Antibody substitutions against Dictyostelium Tim50

The target is mitochondrial import inner membrane translocase subunit Tim50 from Dictyostelium discoideum.

Target sequence: PGGKKYTLVIDIDALTEITKTSKYPTLYKRAGLDFFLDHLRKDYEIYLYFNGNIPQNKYEQLQFKIDTNGKYFTGLLYPETGIKERNQFSKKIEMLDRDPSKVIFIDAASPYDHPNVINIGKFKSNSKDKLLIELLPVLESF

Starting antibody Fv, with heavy and light chains each numbered sequentially: VH: EVQLVESGGGLVQPGGSLRLSCAASGFTFSSYYMNWVRQAPGKGLEWVSYISYSGSYTYYADSVKGRFTISRDNAKNSLSLQMNSLRDEDTAVYYCARETVDWDSYGMDVWGQGTTVTVSS VL: DIQMTQSPSSVSASVGDRVTITCRASQGIHSWLAWYQQKPGKAPKFLIYAASSRQSGVPSRFSGSGSGTDFTLTISSLQPEDFATYYCQQANRFPYTFGGGTKVEIK

Computed backbone of the complex, before any changes:
Amino acid sequence: PGGKKYTLVIDIDALTEITKTSKYPTLYKRAGLDFFLDHLRKDYEIYLYFNGNIPQNKYEQLQFKIDTNGKYFTGLLYPETGIKERNQFSKKIEMLDRDPSKVIFIDAASPYDHPNVINIGKFKSNSKDKLLIELLPVLESF
Amino acid sequence: EVQLVESGGGLVQPGGSLRLSCAASGFTFSSYYMNWVRQAPGKGLEWVSYISYSGSYTYYADSVKGRFTISRDNAKNSLSLQMNSLRDEDTAVYYCARETVDWDSYGMDVWGQGTTVTVSS
Amino acid sequence: DIQMTQSPSSVSASVGDRVTITCRASQGIHSWLAWYQQKPGKAPKFLIYAASSRQSGVPSRFSGSGSGTDFTLTISSLQPEDFATYYCQQANRFPYTFGGGTKVEIK
């Protein structure tokens, strides 16, 4: 839907680190995040994926901190109740009702293989890595 | 002096409609998530609906989805629940409850006194 | 939906008794659990958030513990004002769900 050829599902932990040491969490963005998302949204529907460690009532405020103007994300995804962790990716492909070969997951620390998953590791806020920028040519070559 | 005051309850026939209101005072209404929670006579608490601080996200219990609509007017400090196609099982005291957006504080920390909805033929 | 099973459904106790109430989630909810107290004819009162953190103004005799699926509310020395019904509620996923309640009655 939306006329775009590919769908990208990105784990929030691959994009940001959230510090939970205070009443008001601080969100740190991985280097190049805004450039990455702004470039990819032209050819991709982009879904932000919340892993199971984040309660659902925090999704709106976290999405707003990443995408203040609502221009990057087509929607949000999260683990489905009653679905084992290892089956979550297959369930997401089913729910999106897209060509499975056109759905790509960018994950932070998946413990299992899936042909559509690219693992780039969890972002730590003291890192200055360029992994998002380095991933752009790969995603743009499809 | 934080207060939530519900109104709009009453007696209604099955299939009828009611609109509940919740007036908020003593706090910045637009900074809080809001919930409706109901309690049938002699029964426990049942969550009904949630609306995010901006109104952009709403969620409903399956038992009311498609029939109830939650809304808020941040300029008027008011929360509403439009209830359509009412059934006997919707008979309850309805509470509005605020929920903080603070990261480390979760739950409905301020509740209204409740307004009673009775659905009976 | 995440089901919350609360036990016991009622308990008779005397002032000064230690009362323990348990709540079990049908799937892991980490620590996203709240406890409420409700007296007859009154709205619920918020007691515990994040499974173990007391809300401001809640007496220290109330404590919560647990994570994952098994949670406990303990009243270390029951006072006359503590006779009420207690509810747990998970806040991890919508729909939010409450336990069935535990009525604490005077013996």
């Amino acid at each position: 839907p939306g006329g775009k050829k590919y769908t990208l599902v990105i784990d929030i932990d691959a994009l940001t680190e959230i510090t939970k040491t205070s009443k008001y969490p601080t969100l740190y963005k991985r280097a190049g995040l805004d450039f990455f998302l702004d470039h990819l949204r032209k050819d991709y529907e982009i879904y932000l994926y919340f892993n199971g460690n984040i309660p659902q009532n925090k999704y709106e405020q976290l999405q707003f901190k990443i995408d203040t103007n609502g221009k990057y994300f087509t929607g949000l995804l999260y683990p489905e109740t009653g679905i084992k962790e290892r089956n979550q990716f297959s369930k997401k492909i089913e729910m999106l009702d897209r060509d499975p070969s056109k759905v790509i997951f960018i994950d932070a620390a998946s413990p299992y293989d899936h042909p559509n998953v690219i693992n780039i590791g969890k972002f730590k806020s003291n890192s200055k890595d360029k992994l998002l920028i380095e991933l752009l040519p790969v995603l743009e070559s499809f | 002096e934080v207060q939530l005051v519900e109104s709009g309850g009453g007696l209604v026939q099955p299939g009828g409609s009611l609109r509940l209101s919740c007036a908020a005072s003593g706090f910045t209404f637009s900074s809080y998530y809001m919930n409706w929670v109901r309690q049938a006579p002699g029964k426990g608490l049942e969550w009904v609906s949630y609306i995010s601080y901006s109104g952009s996200y709403t969620y409903y219990a399956d038992s009311v989805k498609g029939r109830f609509t939650i809304s808020r007017d941040n300029a008027k400090n008011s929360l509403s629940l439009q209830m359509n196609s009412l059934r006997d099982e919707d008979t309850a005291v309805y509470y509005c409850a605020r929920e903080t957006v603070d990261w480390d504080s979760y739950g409905m920390d301020v509740w209204g006194q409740g307004t009673t909805v009775t659905v009976s033929s | 939906d995440i089901q919350m099973t609360q036990s016991p459904s009622s308990v008779s106790a005397s002032v000064g008794d230690r009362v323990t109430i348990t709540c079990r989630a049908s799937q892991g909810i980490h620590s996203w659990l709240a406890w409420y107290q409700q007296k007859p004819g009154k709205a619920p009162k918020f007691l515990i958030y994040a499974a173990s953190s007391r809300q401001s103004g809640v007496p220290s005799r109330f404590s919560g513990s647990g994570s994952g699926t098994d949670f406990t509310l303990t009243i270390s020395s029951l006072q006359p004002e503590d006779f009420a019904t207690y509810y747990c509620q998970q806040a991890n996923r919508f729909p939010y769900t409450f336990g069935g309640g535990t009525k604490v009655e005077i013996k």

All structures and binding outcomes here are computer predictions, not measurements.

1. Q: Heavy Tyr53 rests against target Glu60, and light Phe94 against target Gln56 and Asn57. What does heavy p.Tyr53Ile + light p.Phe94Gln do? A: The modelled interaction gets far weaker. The mutant cannot be placed reliably, and the loss of either aromatic ring may be responsible.

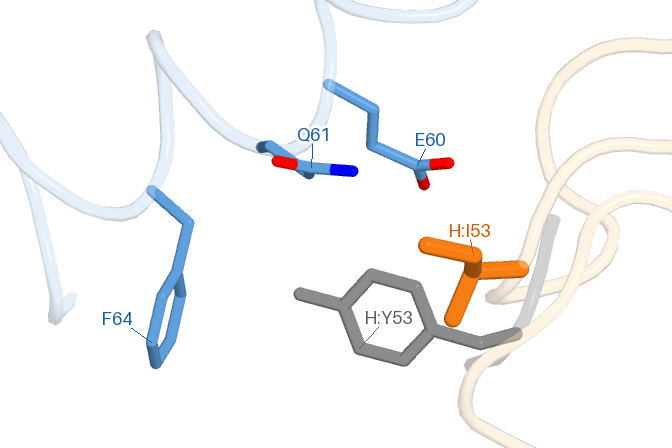
Heavy p.Tyr53Ile beside target Glu60, Gln61 and Phe64, with the old side chain gray, the new one orange and target residues blue. Each close-up shows one of several predicted models, with close polar atoms joined by dashes; the description keeps to bonds found in a majority of the models.

2. Q: Heavy Ser31 has no steady contact, while heavy Tyr33 lies against target Asn57 and hydrogen-bonds to its backbone. How does heavy p.Ser31Tyr + p.Tyr33Asn fare? A: It is predicted to be advantageous and becomes the parent sequence. Heavy Tyr31 stays unengaged, Asn33 keeps the bond, and heavy Tyr59 gains one to target Gln56. The smaller residue at 33 may let its neighbors settle closer.

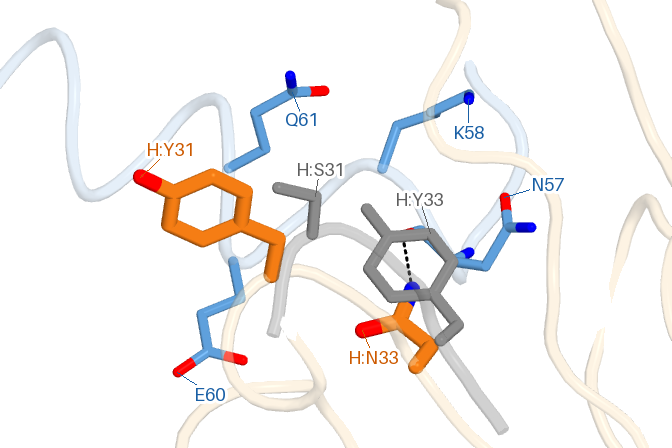
Heavy p.Ser31Tyr + p.Tyr33Asn with target Asn57, Lys58, Glu60 and Gln61.

3. Q: Heavy Asn33, Ser54 and Tyr57 hydrogen-bond to target Asn57, Glu60 and Gln63 respectively, and heavy Trp103 nestles among target Ile18, Lys20, Pro25, Lys58 and Leu62. What follows heavy p.Asn33His + p.Ser54Arg + p.Tyr57His + p.Trp103His? A: The set is computed to be highly unfavorable. Heavy Arg54 forms a salt bridge with target Glu60, but heavy His103 leaves the hydrophobic patch, plausibly a costly loss.

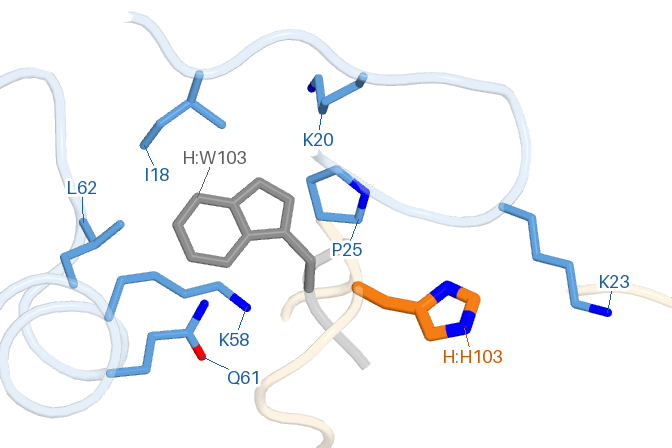
Heavy p.Trp103His among target Ile18, Lys23, Pro25, Lys58 and Leu62.

4. Q: Heavy Tyr31 is unengaged, heavy Tyr53 touches target Glu60, and light His30 hydrogen-bonds to target Gly52 and Asn53. What about heavy p.Tyr31Ser + p.Tyr53Trp + light p.His30Tyr? A: It is predicted to be tolerated without gain, so the parent sequence stays. Heavy Trp53 bonds to target Glu60 and reaches Phe64, while light Tyr30 keeps histidine's packing without its bonds. Gains and losses may cancel.

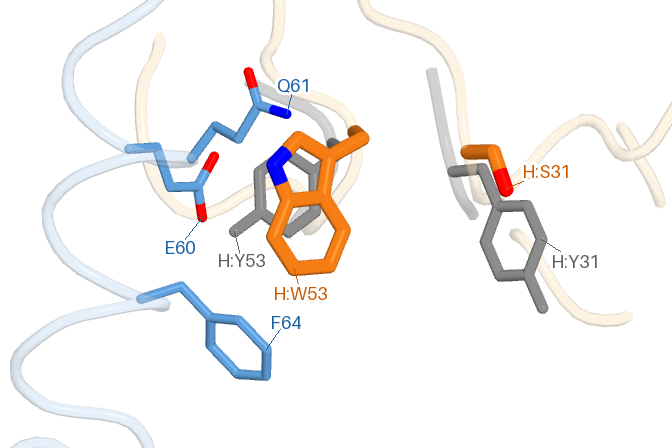
Heavy p.Tyr31Ser + p.Tyr53Trp with target Glu60, Gln61 and Phe64.

5. Q: Heavy Tyr31 and Gly107 lack steady contacts, heavy Tyr50 meets target Asn57, light His30 bonds to target Gly52 and Asn53, and light Ala91 grazes target Pro55 and Asn57. What comes of heavy p.Tyr31Ser + p.Tyr50Trp + p.Gly107Ala + light p.His30Tyr + p.Ala91Tyr? A: The modelled interaction gets slightly stronger, and this mutant becomes the parent sequence. The new rings touch much the same residues, and heavy Glu99 gains packing against target Asn57. Larger side chains may fill that region better, though none is tested alone.

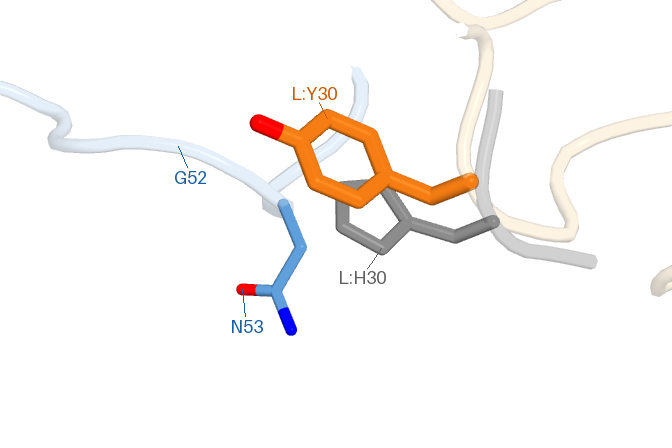
Light p.His30Tyr beside target Gly52 and Asn53.

6. Q: Neither heavy Ala107 nor light Gln89 steadily touches the target. What is the effect of heavy p.Ala107Gly + light p.Gln89Leu? A: The pair is computed to be slightly unfavorable. Both positions remain out of contact, but heavy Glu99 loses target Asn57 and heavy Tyr53 loses target Glu60, suggesting an indirect effect on the loops.

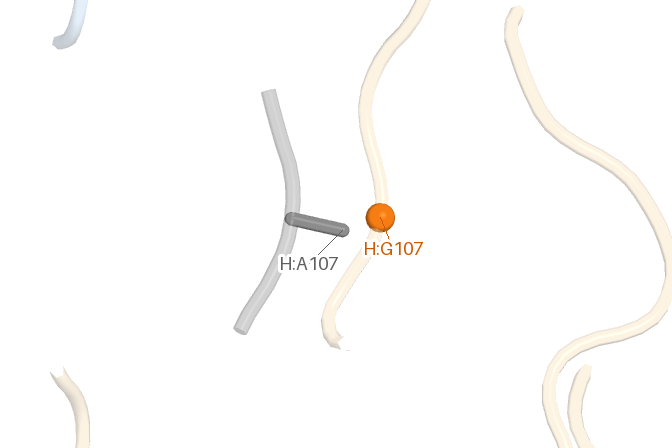
Heavy p.Ala107Gly, with no target residue near enough to draw.

7. Q: Heavy Tyr57 contacts target Glu60 and Gln63, and light Tyr30 covers target Gly52 and Asn53. Through their backbones, heavy Val101 bonds to target Lys58 and Gln61, and light Asn92 to target Gln56. How does heavy p.Tyr57His + p.Val101Asp + light p.Tyr30Thr + p.Asn92Pro compare? A: It is predicted to be damaging. Light Pro92 keeps the backbone bond, but heavy Asp101 turns to a salt bridge with target Lys23, heavy His57 loses target Gln63, and light Thr30 only brushes target Asn53. The new charge pair apparently cannot repay these losses.

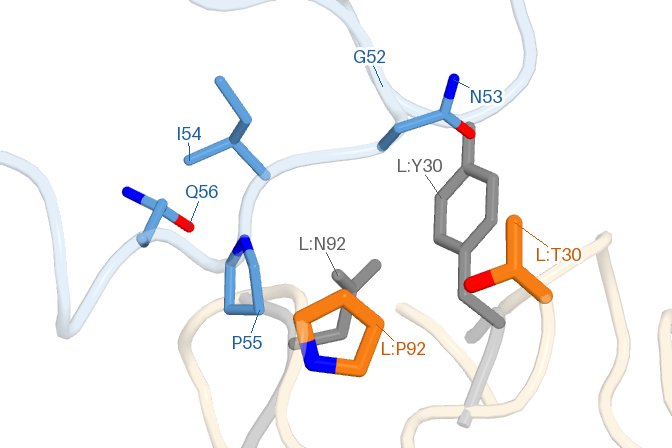
Light p.Tyr30Thr + p.Asn92Pro along target Gly52 to Gln56.

8. Q: Heavy Glu99 bonds to target Asn57, and the heavy Asp102 backbone to target Lys58. Light Gln27 touches target Thr81, and light Tyr91 skims target Pro55 to Asn57. What happens with heavy p.Glu99Ser + p.Asp102Tyr + light p.Gln27Asn + p.Tyr91Met? A: The modelled interaction gets much weaker. No dependable arrangement emerges, so contacts cannot explain why. Removing acidic residues near the target's lysines is one possible cause.

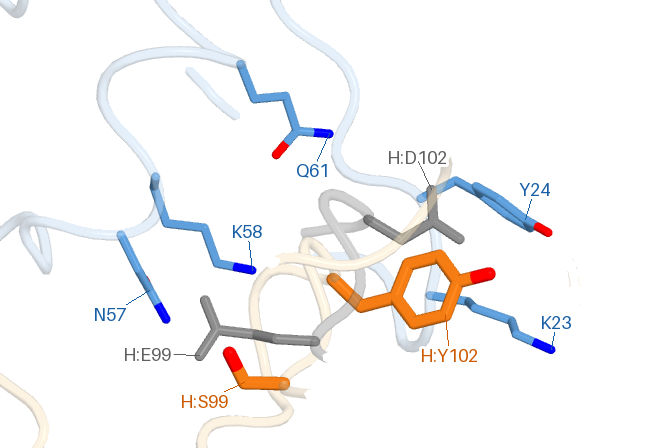
Heavy p.Glu99Ser + p.Asp102Tyr with target Lys23, Tyr24, Asn57 and Lys58.

9. Q: Heavy Asn33 now only grazes target Asn57, the heavy Val101 backbone bonds to target Lys58 and Gln61, and heavy Tyr106 leans on that lysine. Heavy Ala107 and light Gln89 are unengaged. What does heavy p.Asn33His + p.Val101Thr + p.Tyr106Phe + p.Ala107Gly + light p.Gln89Leu do? A: Computed to be favorable, it becomes the parent sequence. Heavy His33 bonds to the target Asn57 backbone, heavy Thr101 keeps the bond to target Gln61, and heavy Phe106 leaves the lysine. Heavy Asp102 and Asp104 now reach target Lys23 and Ser22. The last two substitutions were slightly unfavorable in mutant 6, so the gain probably involves the other three.

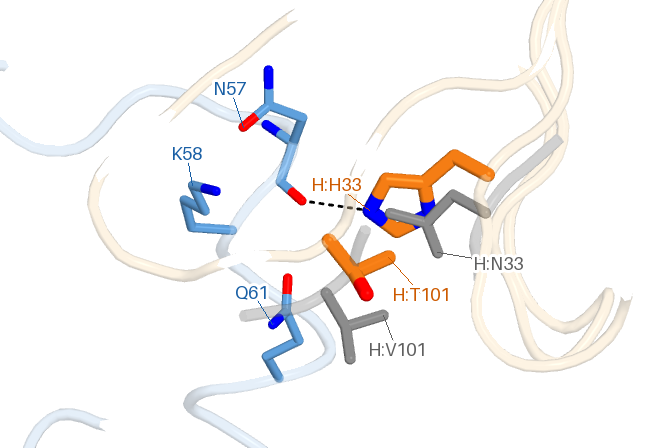
Heavy p.Asn33His + p.Val101Thr with target Asn57, Lys58 and Gln61.

10. Q: Heavy Ser54 hydrogen-bonds to target Glu60, and light Tyr30 lies over target Gly52 and Asn53. What results from heavy p.Ser54Asp + light p.Tyr30His? A: The pair is predicted to be severely damaging, and the mutant's placement is uncertain. Earlier parent sequences carried light His30, so repulsion between heavy Asp54 and target Glu60 is the likelier cause.

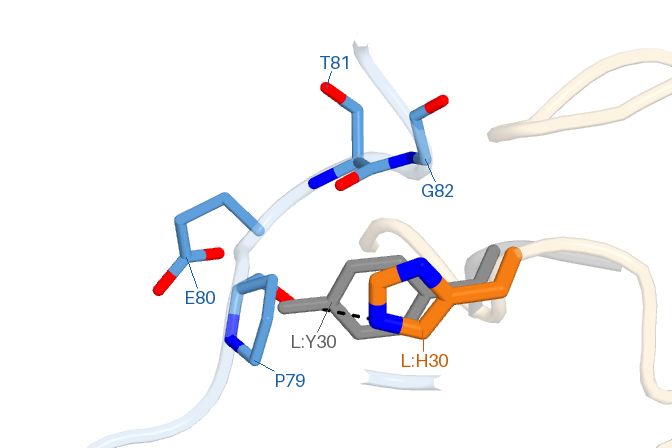
Light p.Tyr30His, with the old binder laid onto the new pose, near target Pro79 to Gly82.

11. Q: Heavy Tyr53 touches target Glu60 and Gln61, light Trp32 sits against target Pro55, and light Tyr96 bonds to target Asn57. How does heavy p.Tyr53Lys + light p.Trp32Thr + p.Tyr96Asn fare? A: A far weaker modelled interaction results, with no trustworthy structure. Stripping out these rings probably removes shape complementarity, but their individual shares are unknown.

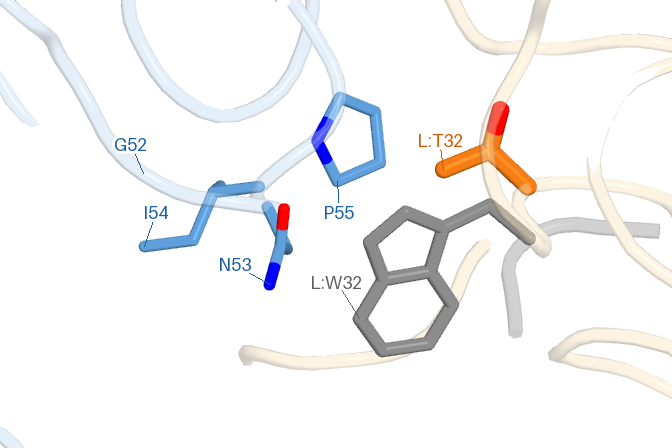
Light p.Trp32Thr beside target Gly52 to Pro55.

12. Q: Heavy Phe106 brushes target Asn57, light Tyr96 bonds to it, and light Arg54 has no steady contact. What about heavy p.Phe106Tyr + light p.Arg54Leu + p.Tyr96Trp? A: This mutant is computed to be strongly unfavorable. Light Trp96 touches target Asn57 without bonding, and the antibody shifts, breaking the bonds from heavy His33 and Ser52 to target Asn57 and Glu60. The bulkier ring may crowd this polar site.

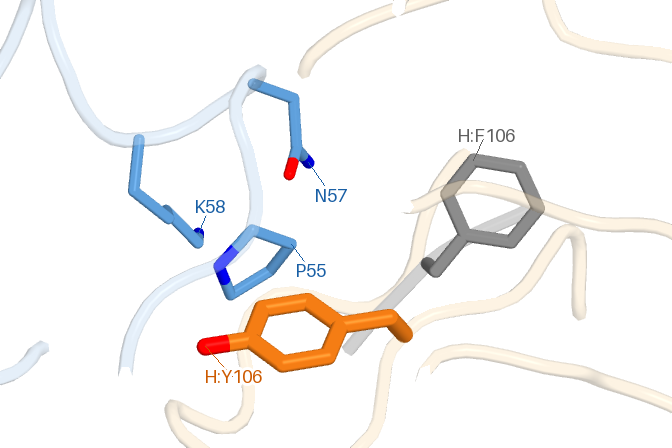
Heavy p.Phe106Tyr with target Pro55, Asn57 and Lys58.

13. Q: Heavy Phe106 lightly touches target Asn57, while light Gly28 and Arg54 are unengaged. What follows heavy p.Phe106Tyr + light p.Gly28Arg + p.Arg54Leu? A: The modelled interaction is about unchanged, and the parent sequence stays. The new residues add no contacts of their own. Since two substitutions are shared with mutant 12, light p.Tyr96Trp is the likely source of the damage there.

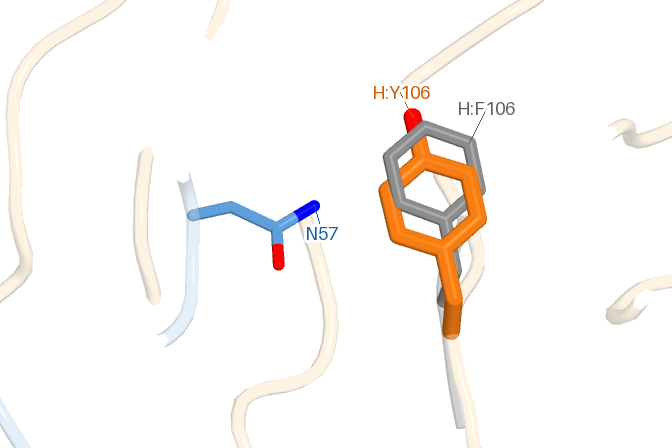
Heavy p.Phe106Tyr beside target Asn57.

14. Q: The heavy Thr101 backbone bonds to target Gln61, and heavy Phe106 skims target Asn57. What is the effect of heavy p.Thr101Leu + p.Phe106Tyr? A: It is predicted to be damaging. Heavy Leu101 keeps the bond and adds packing, but heavy Asp102 and Asp104 lose target Lys23 and Ser22. Heavy Tyr106 was tolerated in mutant 13, so the larger leucine probably displaces the loop.

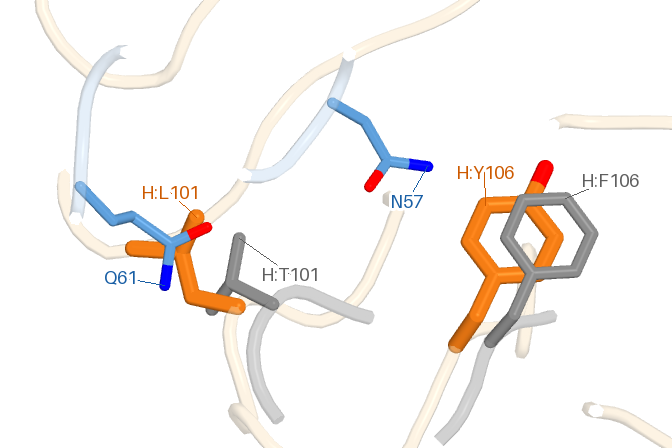
Heavy p.Thr101Leu + p.Phe106Tyr with target Asn57 and Gln61.

Mutant 9 is the best overall, with a modelled interaction far stronger than at the start and an interface predicted with moderate confidence. It carries heavy p.Tyr33His + p.Tyr50Trp + p.Val101Thr + p.Tyr106Phe + light p.His30Tyr + p.Gln89Leu + p.Ala91Tyr.

Final sequence: VH: EVQLVESGGGLVQPGGSLRLSCAASGFTFSSYHMNWVRQAPGKGLEWVSWISYSGSYTYYADSVKGRFTISRDNAKNSLSLQMNSLRDEDTAVYYCARETTDWDSFGMDVWGQGTTVTVSS VL: DIQMTQSPSSVSASVGDRVTITCRASQGIYSWLAWYQQKPGKAPKFLIYAASSRQSGVPSRFSGSGSGTDFTLTISSLQPEDFATYYCLQYNRFPYTFGGGTKVEIK

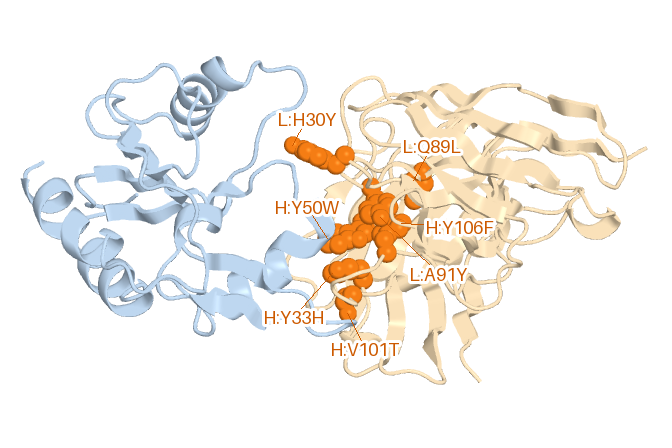
The final complex, with the target pale blue, the antibody pale orange and side chains that differ from the start as orange spheres.

The predictions favor surrounding the target's Gln56 to Phe64 helix with aromatic rings and neutral hydrogen-bonding groups. Target Asn57 takes bonds from heavy His33 and light Tyr96, and packing from heavy Trp50 and light Phe94. Target Glu60 pairs with heavy Ser52 and Ser54, flanked by rings at heavy 53 and 57. Light Asn92 to Phe94 hold target Gln56, light Trp32 and Tyr91 cover target Pro55, and heavy Trp103 fills the hydrophobic patch at target Ile18, Pro25 and Leu62. Heavy 101 appears to suit compact valine or threonine.

Although the evidence comes from combined substitutions, the predictions argue against an acid at heavy 54, tryptophan at light 96, leucine or aspartate at heavy 101, and trading the large rings of this interface for smaller side chains, even when a salt bridge is gained elsewhere.